The target is a bacterial rhodanese-related sulfurtransferase.

Target sequence: MRALDRLQKWYADQCDGDWEHSFGIRIDTLDNPGWTVSVDLIDTVLQDKPYAPIRRGDSETDAQWLYCKVDSGRFEAAGGVACLPDMLEQFLCWAGY

Starting minibinder sequence: LEARPGDRFSVRLGLDENGEIYFRVAVITPRPDGTEEETVYGFNAVEWDEAFERMAAALAAAQ

Co-folded model of the target and the binder:
């Protein structure tokens, strides 16, 4: 199953007519360059699920750097320009999707 | 999607009227006077790969 299909399923499962008006999935660019991903976990089954932070590569020297954590009710990832699919895969695997 | 070196991107996921995923992409272009111009696009999952490649290429070219 492709990662985007899995992401669609997770997102749609959270959309109950209420959650999606305050919460969602955001992807933004970094100056450095690269991407951030933020997924709101408040009022989802993942809200209190533990996550072991992941750090790969050096953001100053590696093009394929990646950092993922869960903090304050959000899954947060940052990584190099080519790493957006990896960031989404990390979330989906942890979420069980 | 039109993207140039120096552009920034802000993407929000949503569901369309058929319950299928879409990507709302804002392309943010800085101007010399310090203001920013914003152009908004919508992409479905089939269109996303090309949009991502263009955004990534613009980010890489800005280095």
């Amino acid at each position: 199953m492709r990662a985007l299909d899995r992401l669609q399923k997770w997102y749609a499962d959270q959309c109950d007519g209420d959650w999606e008006h305050s919460f969602g999935i955001r992807i933004d660019t970094l100056d450095n360059p690269g991407w951030t991903v933020s997924v709101d976990l408040i009022d989802t089954v993942l809200q209190d699920k533990p996550y072991a932070p992941i750090r790969r590569g050096d953001s100053e020297t590696d093009a394929q750097w990646l950092y993922c954590k869960v903090d304050s009710g959000r899954f947060e990832a940052a990584g190099g320009v080519a790493c957006l699919p990896d960031m989404l895969e990390q979330f989906l695997c942890w979420a069980g999707y | 999607l039109e993207a140039r070196p120096g552009d920034r991107f802000s993407v929000r996921l949503g569901l369309d009227e058929n319950g299928e995923i879409y990507f709302r992409v804002a392309v943010i272009t800085p101007r010399p006077d310090g203001t920013e111009e914003e152009t908004v696009y919508g992409f479905n999952a089939v269109e996303w790969d090309e949009a991502f490649e263009r955004m990534a290429a613009a980010l890489a070219a800005a280095q």

All structures and binding effects described here were predicted by computer, and none was measured in an experiment.

The first design made the substitution Ala60Leu in the binder's helix, where alanine had no consistent contact with the target. It ranked higher than the starting sequence and became the template, the design on which further substitutions were made. Leu60 reached the target's Val81, and binder Ile21 picked up target Leu7. The longer side chain probably covered a hydrophobic spot that alanine could not reach.

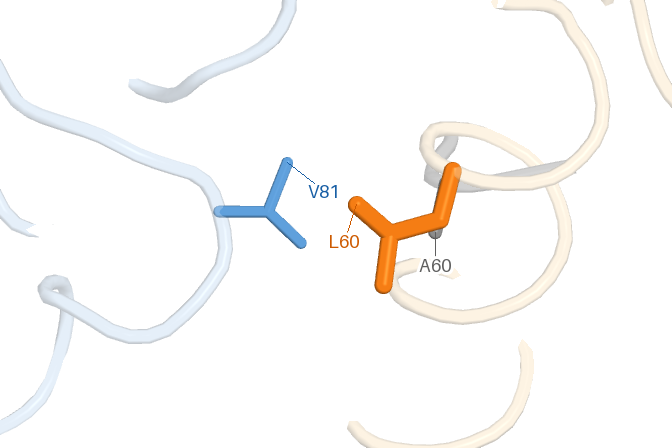
Ala60Leu beside target Val81, with the old side chain in gray, the new one in orange and the target in blue. The close-ups each come from a single predicted structure, whose polar contacts are dashed; the text follows the consensus of the predictions, so the two can differ.

Leu13Val and Leu59Trp came next. Leu13, on the binder's first strand, lay against target Leu7 and Ile25, while Leu59, on the helix, touched target Thr29, Trp35 and Val81. The pair was predicted to bind much more weakly. Val13 traded Leu7 for target Tyr11, Trp59 left Trp35 and Val81 for target Leu30, Asp31 and Pro33, and binder Leu60 lost Val81. Tryptophan may have been too bulky, though either substitution could be responsible.

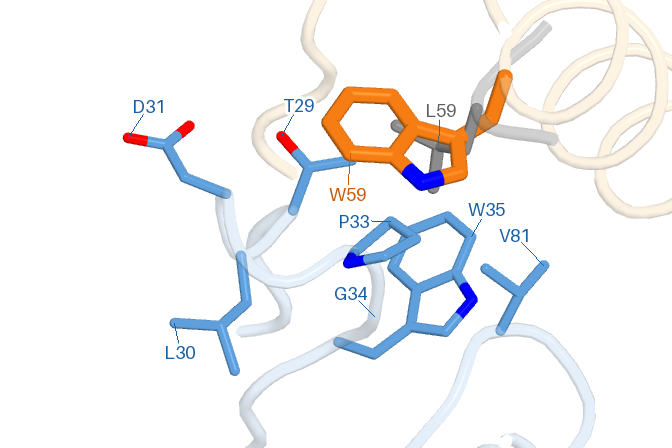
Leu59Trp among target Thr29, Leu30, Asp31, Pro33, Trp35 and Val81.

Another design combined Phe9Tyr with Gln63Met. Phe9 formed backbone hydrogen bonds with target Thr29 and rested against both Thr29 and Trp35; Gln63 touched target Pro33. The ranking hardly moved, so the template stayed. Both new residues kept those contacts, although binder Trp48 lost target Leu4. Tyrosine's ring apparently did much the same job as phenylalanine's.

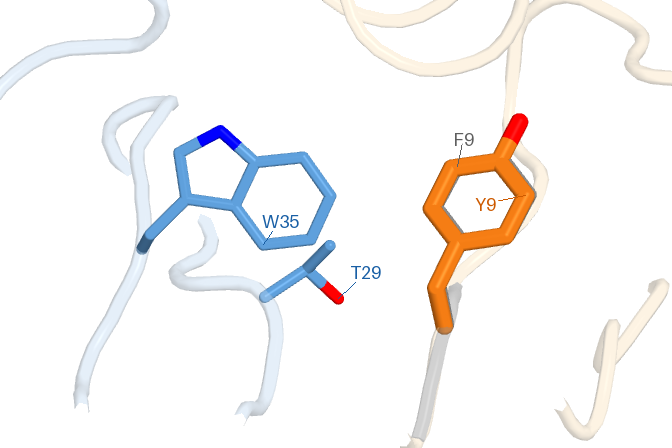
Phe9Tyr with target Thr29 and Trp35.

Leu13Gln and Leu59Val replaced the leucine facing target Leu7 and Ile25 and the one facing Thr29, Trp35 and Val81. This design ranked far lower and could not be placed reliably on the target, leaving no new contacts to interpret. Making one hydrophobic side chain polar while shortening another plausibly weakened two parts of the interface at once.

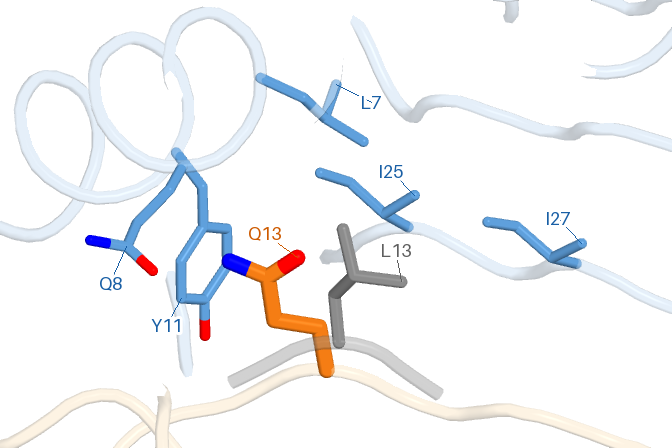
Leu13Gln with target Leu7, Gln8, Tyr11, Ile25 and Ile27.

Val11Phe changed a strand residue that touched target Ile27 and paired with its backbone. It was predicted to impair binding severely. Phe11 kept both interactions and added target Trp35, while binder Leu13 gained target Tyr11 and binder Ile21 lost Leu7. These contacts do not explain so large a drop; perhaps the ring crowded a space suited to valine.

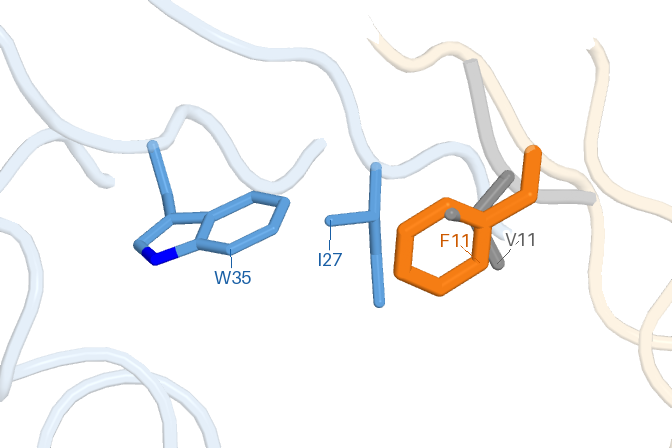
Val11Phe near target Ile27 and Trp35.

Near the binder's C-terminus, Leu60Met and Gln63Tyr altered the residues touching target Val81 and Pro33, respectively. The design ranked lower than the template. Met60 still met Val81, and Tyr63 reached target Asn32 as well as Pro33, so the contacts offered no clear reason for the decline.

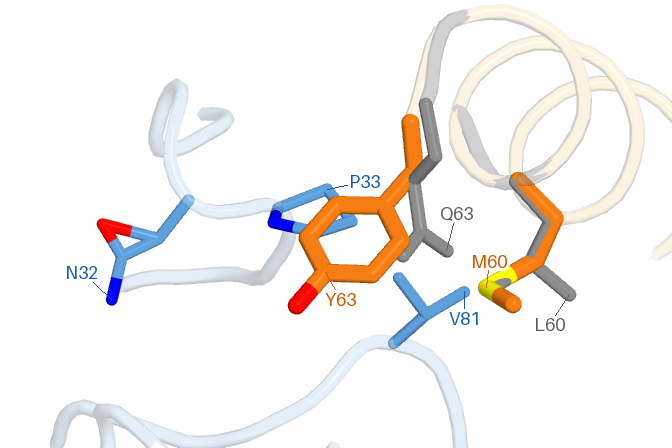
Leu60Met and Gln63Tyr with target Asn32, Pro33 and Val81.

Phe9Leu removed the aromatic ring lying against target Thr29 and Trp35. Predicted binding was much weaker. Leu9 held on to Thr29, hydrogen bonds included, but neither it nor binder Met55 touched Trp35. Farther away, binder Ile21 lost its Leu7 contact and its hydrogen bond to target Gln8, while Leu13 gained one to target Tyr11. A branched leucine may have fitted poorly where the flat ring had been, unsettling its neighbors.

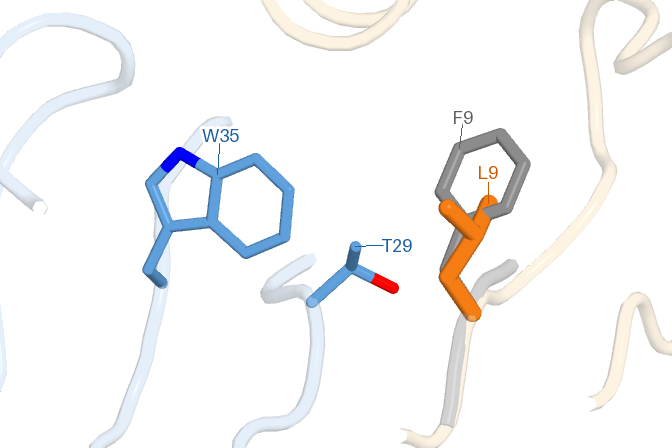
Phe9Leu beside target Thr29 and Trp35.

Ile21Val was paired with Ala45Ile. Ile21, on the second strand, touched target Leu7 and Gln8, with a backbone hydrogen bond to the latter; Ala45, on the helix, only grazed target Arg2 and Leu4. The design was predicted to bind more tightly and became the template. Val21 touched target Gln8, Tyr11 and Ala12 without that bond, and Ile45 met Leu4, Asp5 and Gln8. Binder Leu13 also engaged Tyr11, although Phe9 lost target Trp35, Leu15 lost Ala12 and Phe52 lost Pro85. Fuller coverage of the target's N-terminal helix probably helped, but neither substitution was tested alone.

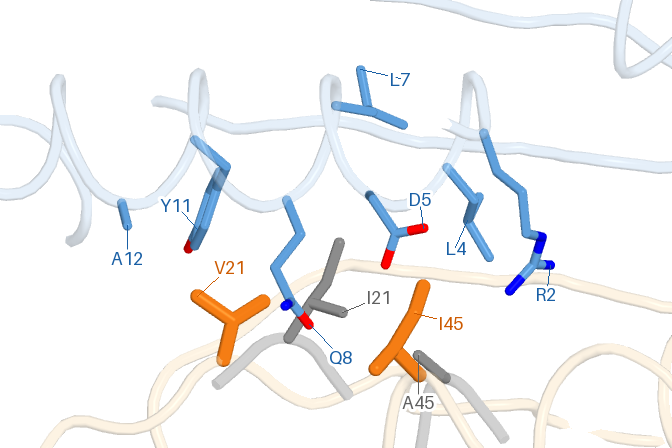
Ile21Val and Ala45Ile with target Leu4, Asp5, Leu7, Gln8, Tyr11 and Ala12.

Ser10Phe and Leu59Arg changed a serine hydrogen-bonded to target Asp28 and the leucine beside Thr29, Trp35 and Val81. Together they ranked far lower. Phe10 touched Asp28 without the hydrogen bond. Arg59 lost Trp35 but formed a salt bridge with target Asp31 and a hydrogen bond to the Leu30 backbone, while binder Phe9 regained Trp35. The new polar interactions apparently could not make up for what the two positions had given up.

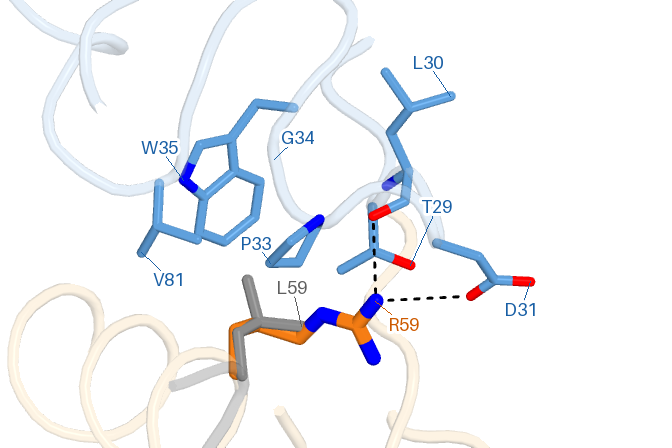
Leu59Arg among target Thr29, Leu30, Asp31, Trp35 and Val81.

Leu13Gln was then tried alone. In this template, Leu13 touched target Leu7, Tyr11 and Ile25, and its backbone hydrogen-bonded to the latter two. The substitution was predicted to impair binding greatly. Gln13 kept its interactions with Leu7 and Tyr11 but lost Ile25 entirely, including the backbone pairing. A polar amide was probably a poor match for this hydrophobic site, despite being close to leucine in size.

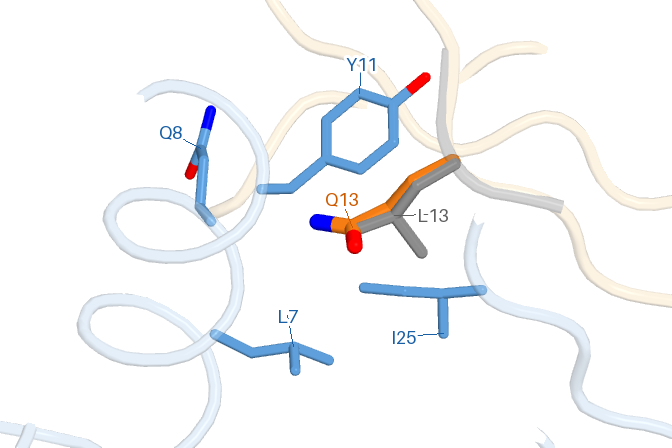
Leu13Gln near target Leu7, Gln8, Tyr11 and Ile25.

The next design carried Leu15Met and Ala56Phe. Leu15 sat against target Tyr11 and Cys15, and Ala56 just brushed Val81. Predicted binding was essentially unchanged, and neither substitution was kept. Met15 retained Cys15 and exchanged Tyr11 for target Ala12, while Phe56 reached target Val81 and Ala82. The added contact either counted for little or was offset by the change at position 15.

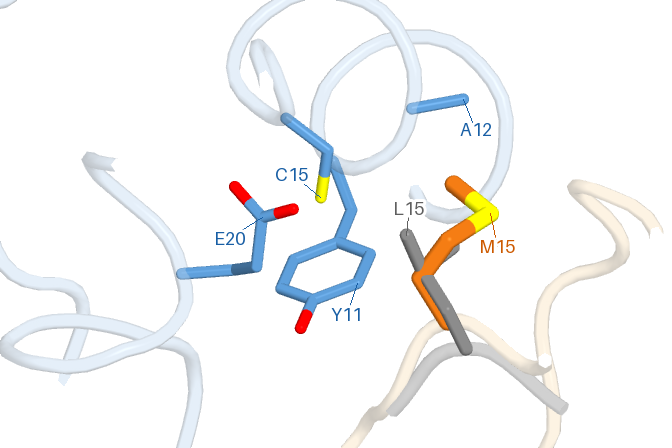
Leu15Met with target Tyr11, Ala12, Cys15 and Glu20.

Leu15Gly removed the side chain touching target Tyr11 and Cys15, while Leu59Phe enlarged the one touching Thr29, Trp35 and Val81. The combination ranked far lower. Gly15 made only faint contact with Tyr11, and Phe59 gave up Trp35 for target Pro33 and Gly34. Lost hydrophobic contact at either site, or a strand made floppier by glycine, could account for the result.

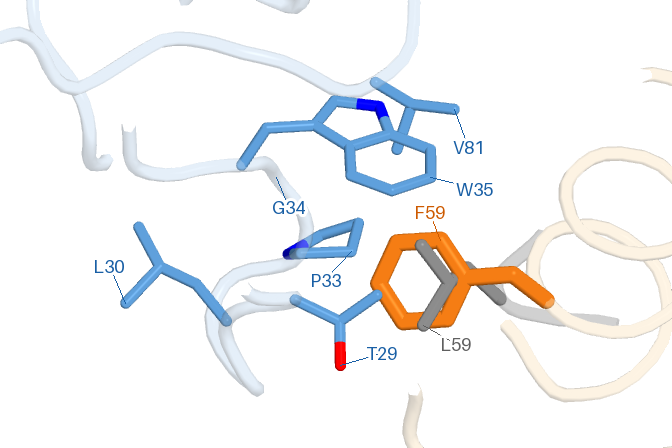
Leu59Phe among target Thr29, Pro33, Gly34, Trp35 and Val81.

Gly14Arg and Leu59Glu put charges in place of a glycine that skimmed target Tyr11 and the leucine next to Thr29, Trp35 and Val81. This design was predicted to bind more weakly. Arg14 remained peripheral. Glu59 gained target Pro33 and a hydrogen bond to the Gly34 backbone but lost Trp35, which binder Phe9 touched again. A carboxylate may have suited this largely nonpolar patch poorly, though an effect of Arg14 could not be excluded.

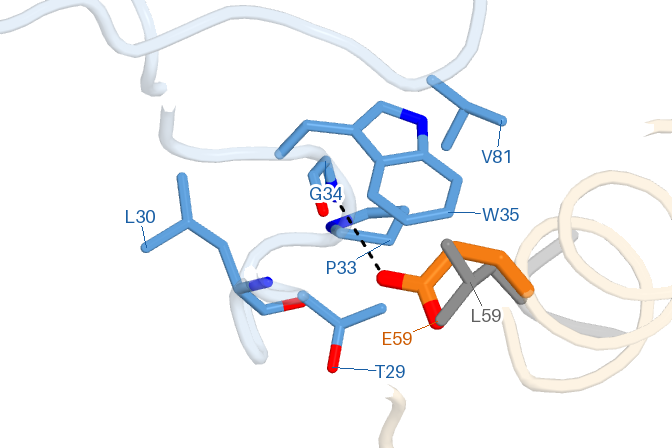
Leu59Glu with target Thr29, Pro33, Gly34, Trp35 and Val81.

Met55Val shortened a helix residue that leaned on target Trp35. It ranked far below the template. Val55 still touched Trp35, so the contacts alone gave no explanation. Valine branches close to the backbone, which tends to destabilize helices, and it may also have covered the indole ring less well than flexible methionine.

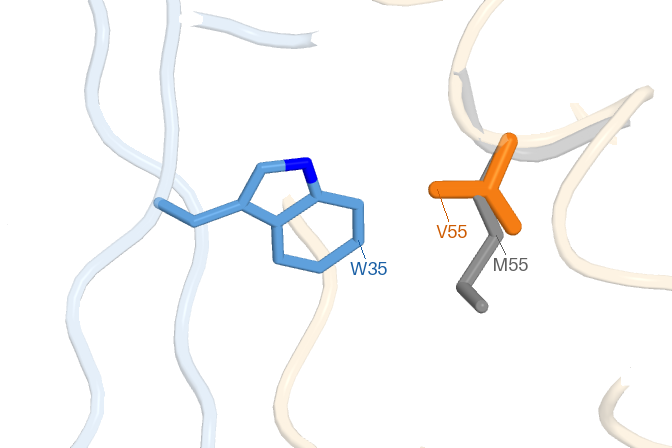
Met55Val beside target Trp35.

Phe9Arg and Val11Lys changed the strand residues that touched and paired with target Thr29 and Ile27, respectively. The design ranked far lower, and no trustworthy bound arrangement emerged. Burying two positive charges in place of hydrophobic side chains was probably costly, although their separate effects were unknown.

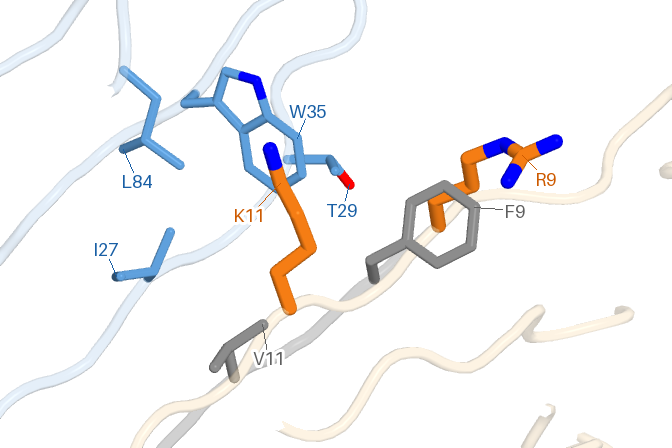
Phe9Arg and Val11Lys, laid onto the template's pose, with target Ile27, Thr29, Trp35 and Leu84.

Leu59Met, made on its own, revisited the contact with target Thr29, Trp35 and Val81. It ranked about level with the template and was not carried forward. Met59 kept all of those partners and added target Gly34. A flexible, nonpolar side chain of about leucine's size seemed an adequate stand-in.

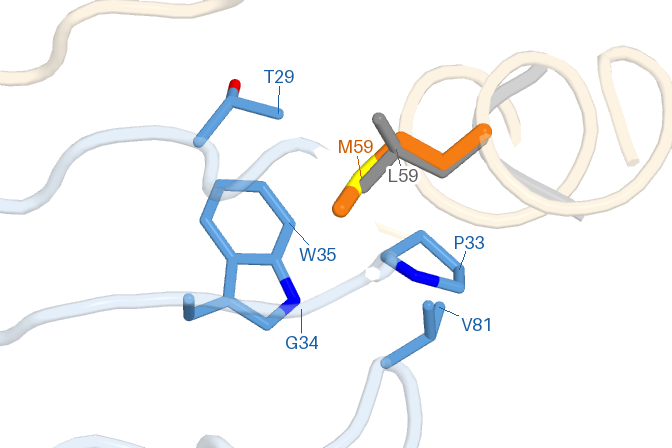
Leu59Met among target Thr29, Gly34, Trp35 and Val81.

Phe9Thr put a small polar residue where the ring lay against target Thr29. It was predicted to impair binding. Thr9 preserved the backbone hydrogen bonds but no longer nestled against Thr29, while binder Leu59 gained target Pro33. As with leucine at this position, the result suggested that the ring supplied something backbone pairing alone could not.

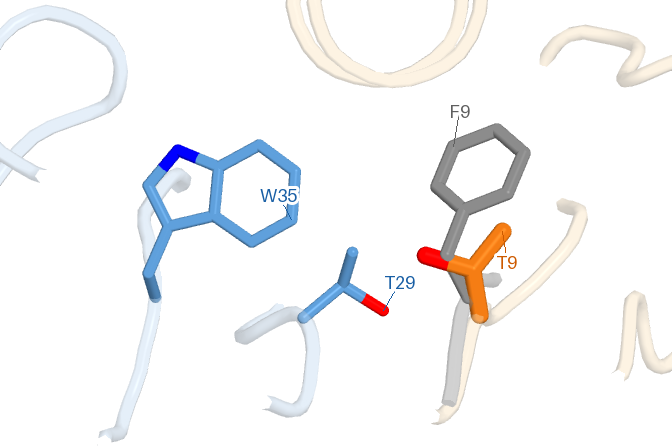
Phe9Thr near target Thr29 and Trp35.

Gly14Glu and Trp48Phe altered the glycine at the fringe of target Tyr11 and a helix tryptophan touching target Leu4. The design ranked higher and became the template. Glu14 still scarcely reached Tyr11, and Phe48 kept Leu4. Elsewhere in the binder, Phe9 regained target Trp35, Val21 formed a backbone hydrogen bond to Gln8, and Asp49 swapped a salt bridge with target Arg2 for a hydrogen bond to the Met1 backbone. The smaller ring may have let the binder settle more snugly, but the glutamate could also have contributed.

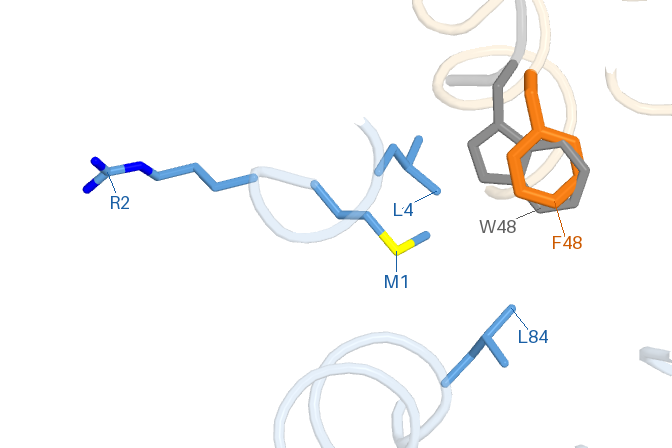
Trp48Phe with target Met1, Arg2, Leu4 and Leu84.

Val11Ala and Leu59Thr trimmed the side chain touching target Ile27 and the one touching Thr29, Trp35 and Val81. The pair was predicted to bind more weakly. Ala11 kept only its backbone bond to Ile27, Thr59 touched only target Pro33, and binder Arg12 lost its salt bridge with target Asp28. Both replacements were probably too short to fill their sites.

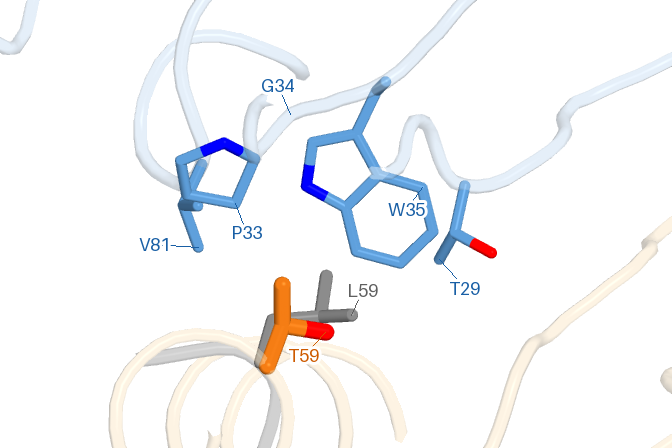
Leu59Thr with target Thr29, Pro33, Trp35 and Val81.

The best design overall carried Gly14Glu, Ile21Val, Ala45Ile, Trp48Phe and Ala60Leu, and it ranked far higher than the starting minibinder.

Its sequence: LEARPGDRFSVRLELDENGEVYFRVAVITPRPDGTEEETVYGFNIVEFDEAFERMAAALLAAQ

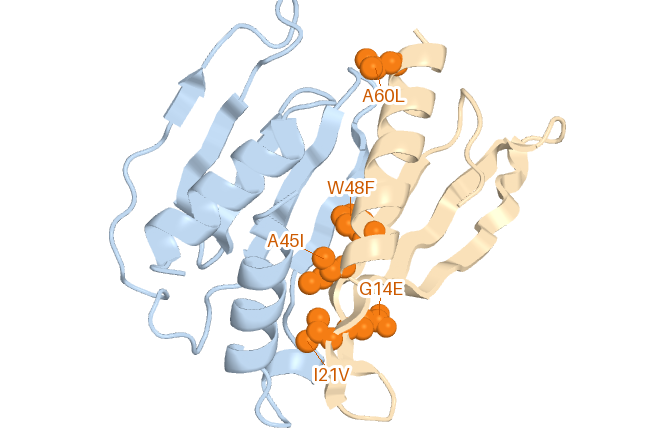
The final complex, with the target in pale blue, the binder in pale orange and side chains that differ from the start as orange spheres.

Against this target, the predictions favored a binder strand whose positions 9, 11 and 13 paired with the backbone of target Thr29, Ile27 and Ile25. The preferred side chains were an aromatic ring at 9, a compact valine at 11 and a hydrophobic leucine at 13. Between them, Ser10 and Arg12 offered polar partners to target Asp28.

The predictions also favored nonpolar cover for two target patches. Around Trp35 and Val81, that meant binder Phe52, methionine at 55, leucine or methionine at 59 and leucine at 60. Along the target's N-terminal helix, it meant Leu15 and Phe23, Val21 together with Ile45, and Phe48, which was tested only alongside Glu14.

The changes to avoid, by these predictions, were removing the ring at 9, adding one at 11, and placing glutamine at 13 or valine at 55. Designs with aromatic, charged or shorter residues at 59 also ranked lower, though each carried a second substitution. Extra contacts alone did not guarantee tighter predicted binding; side chains whose shape and polarity matched their sites appeared to matter more.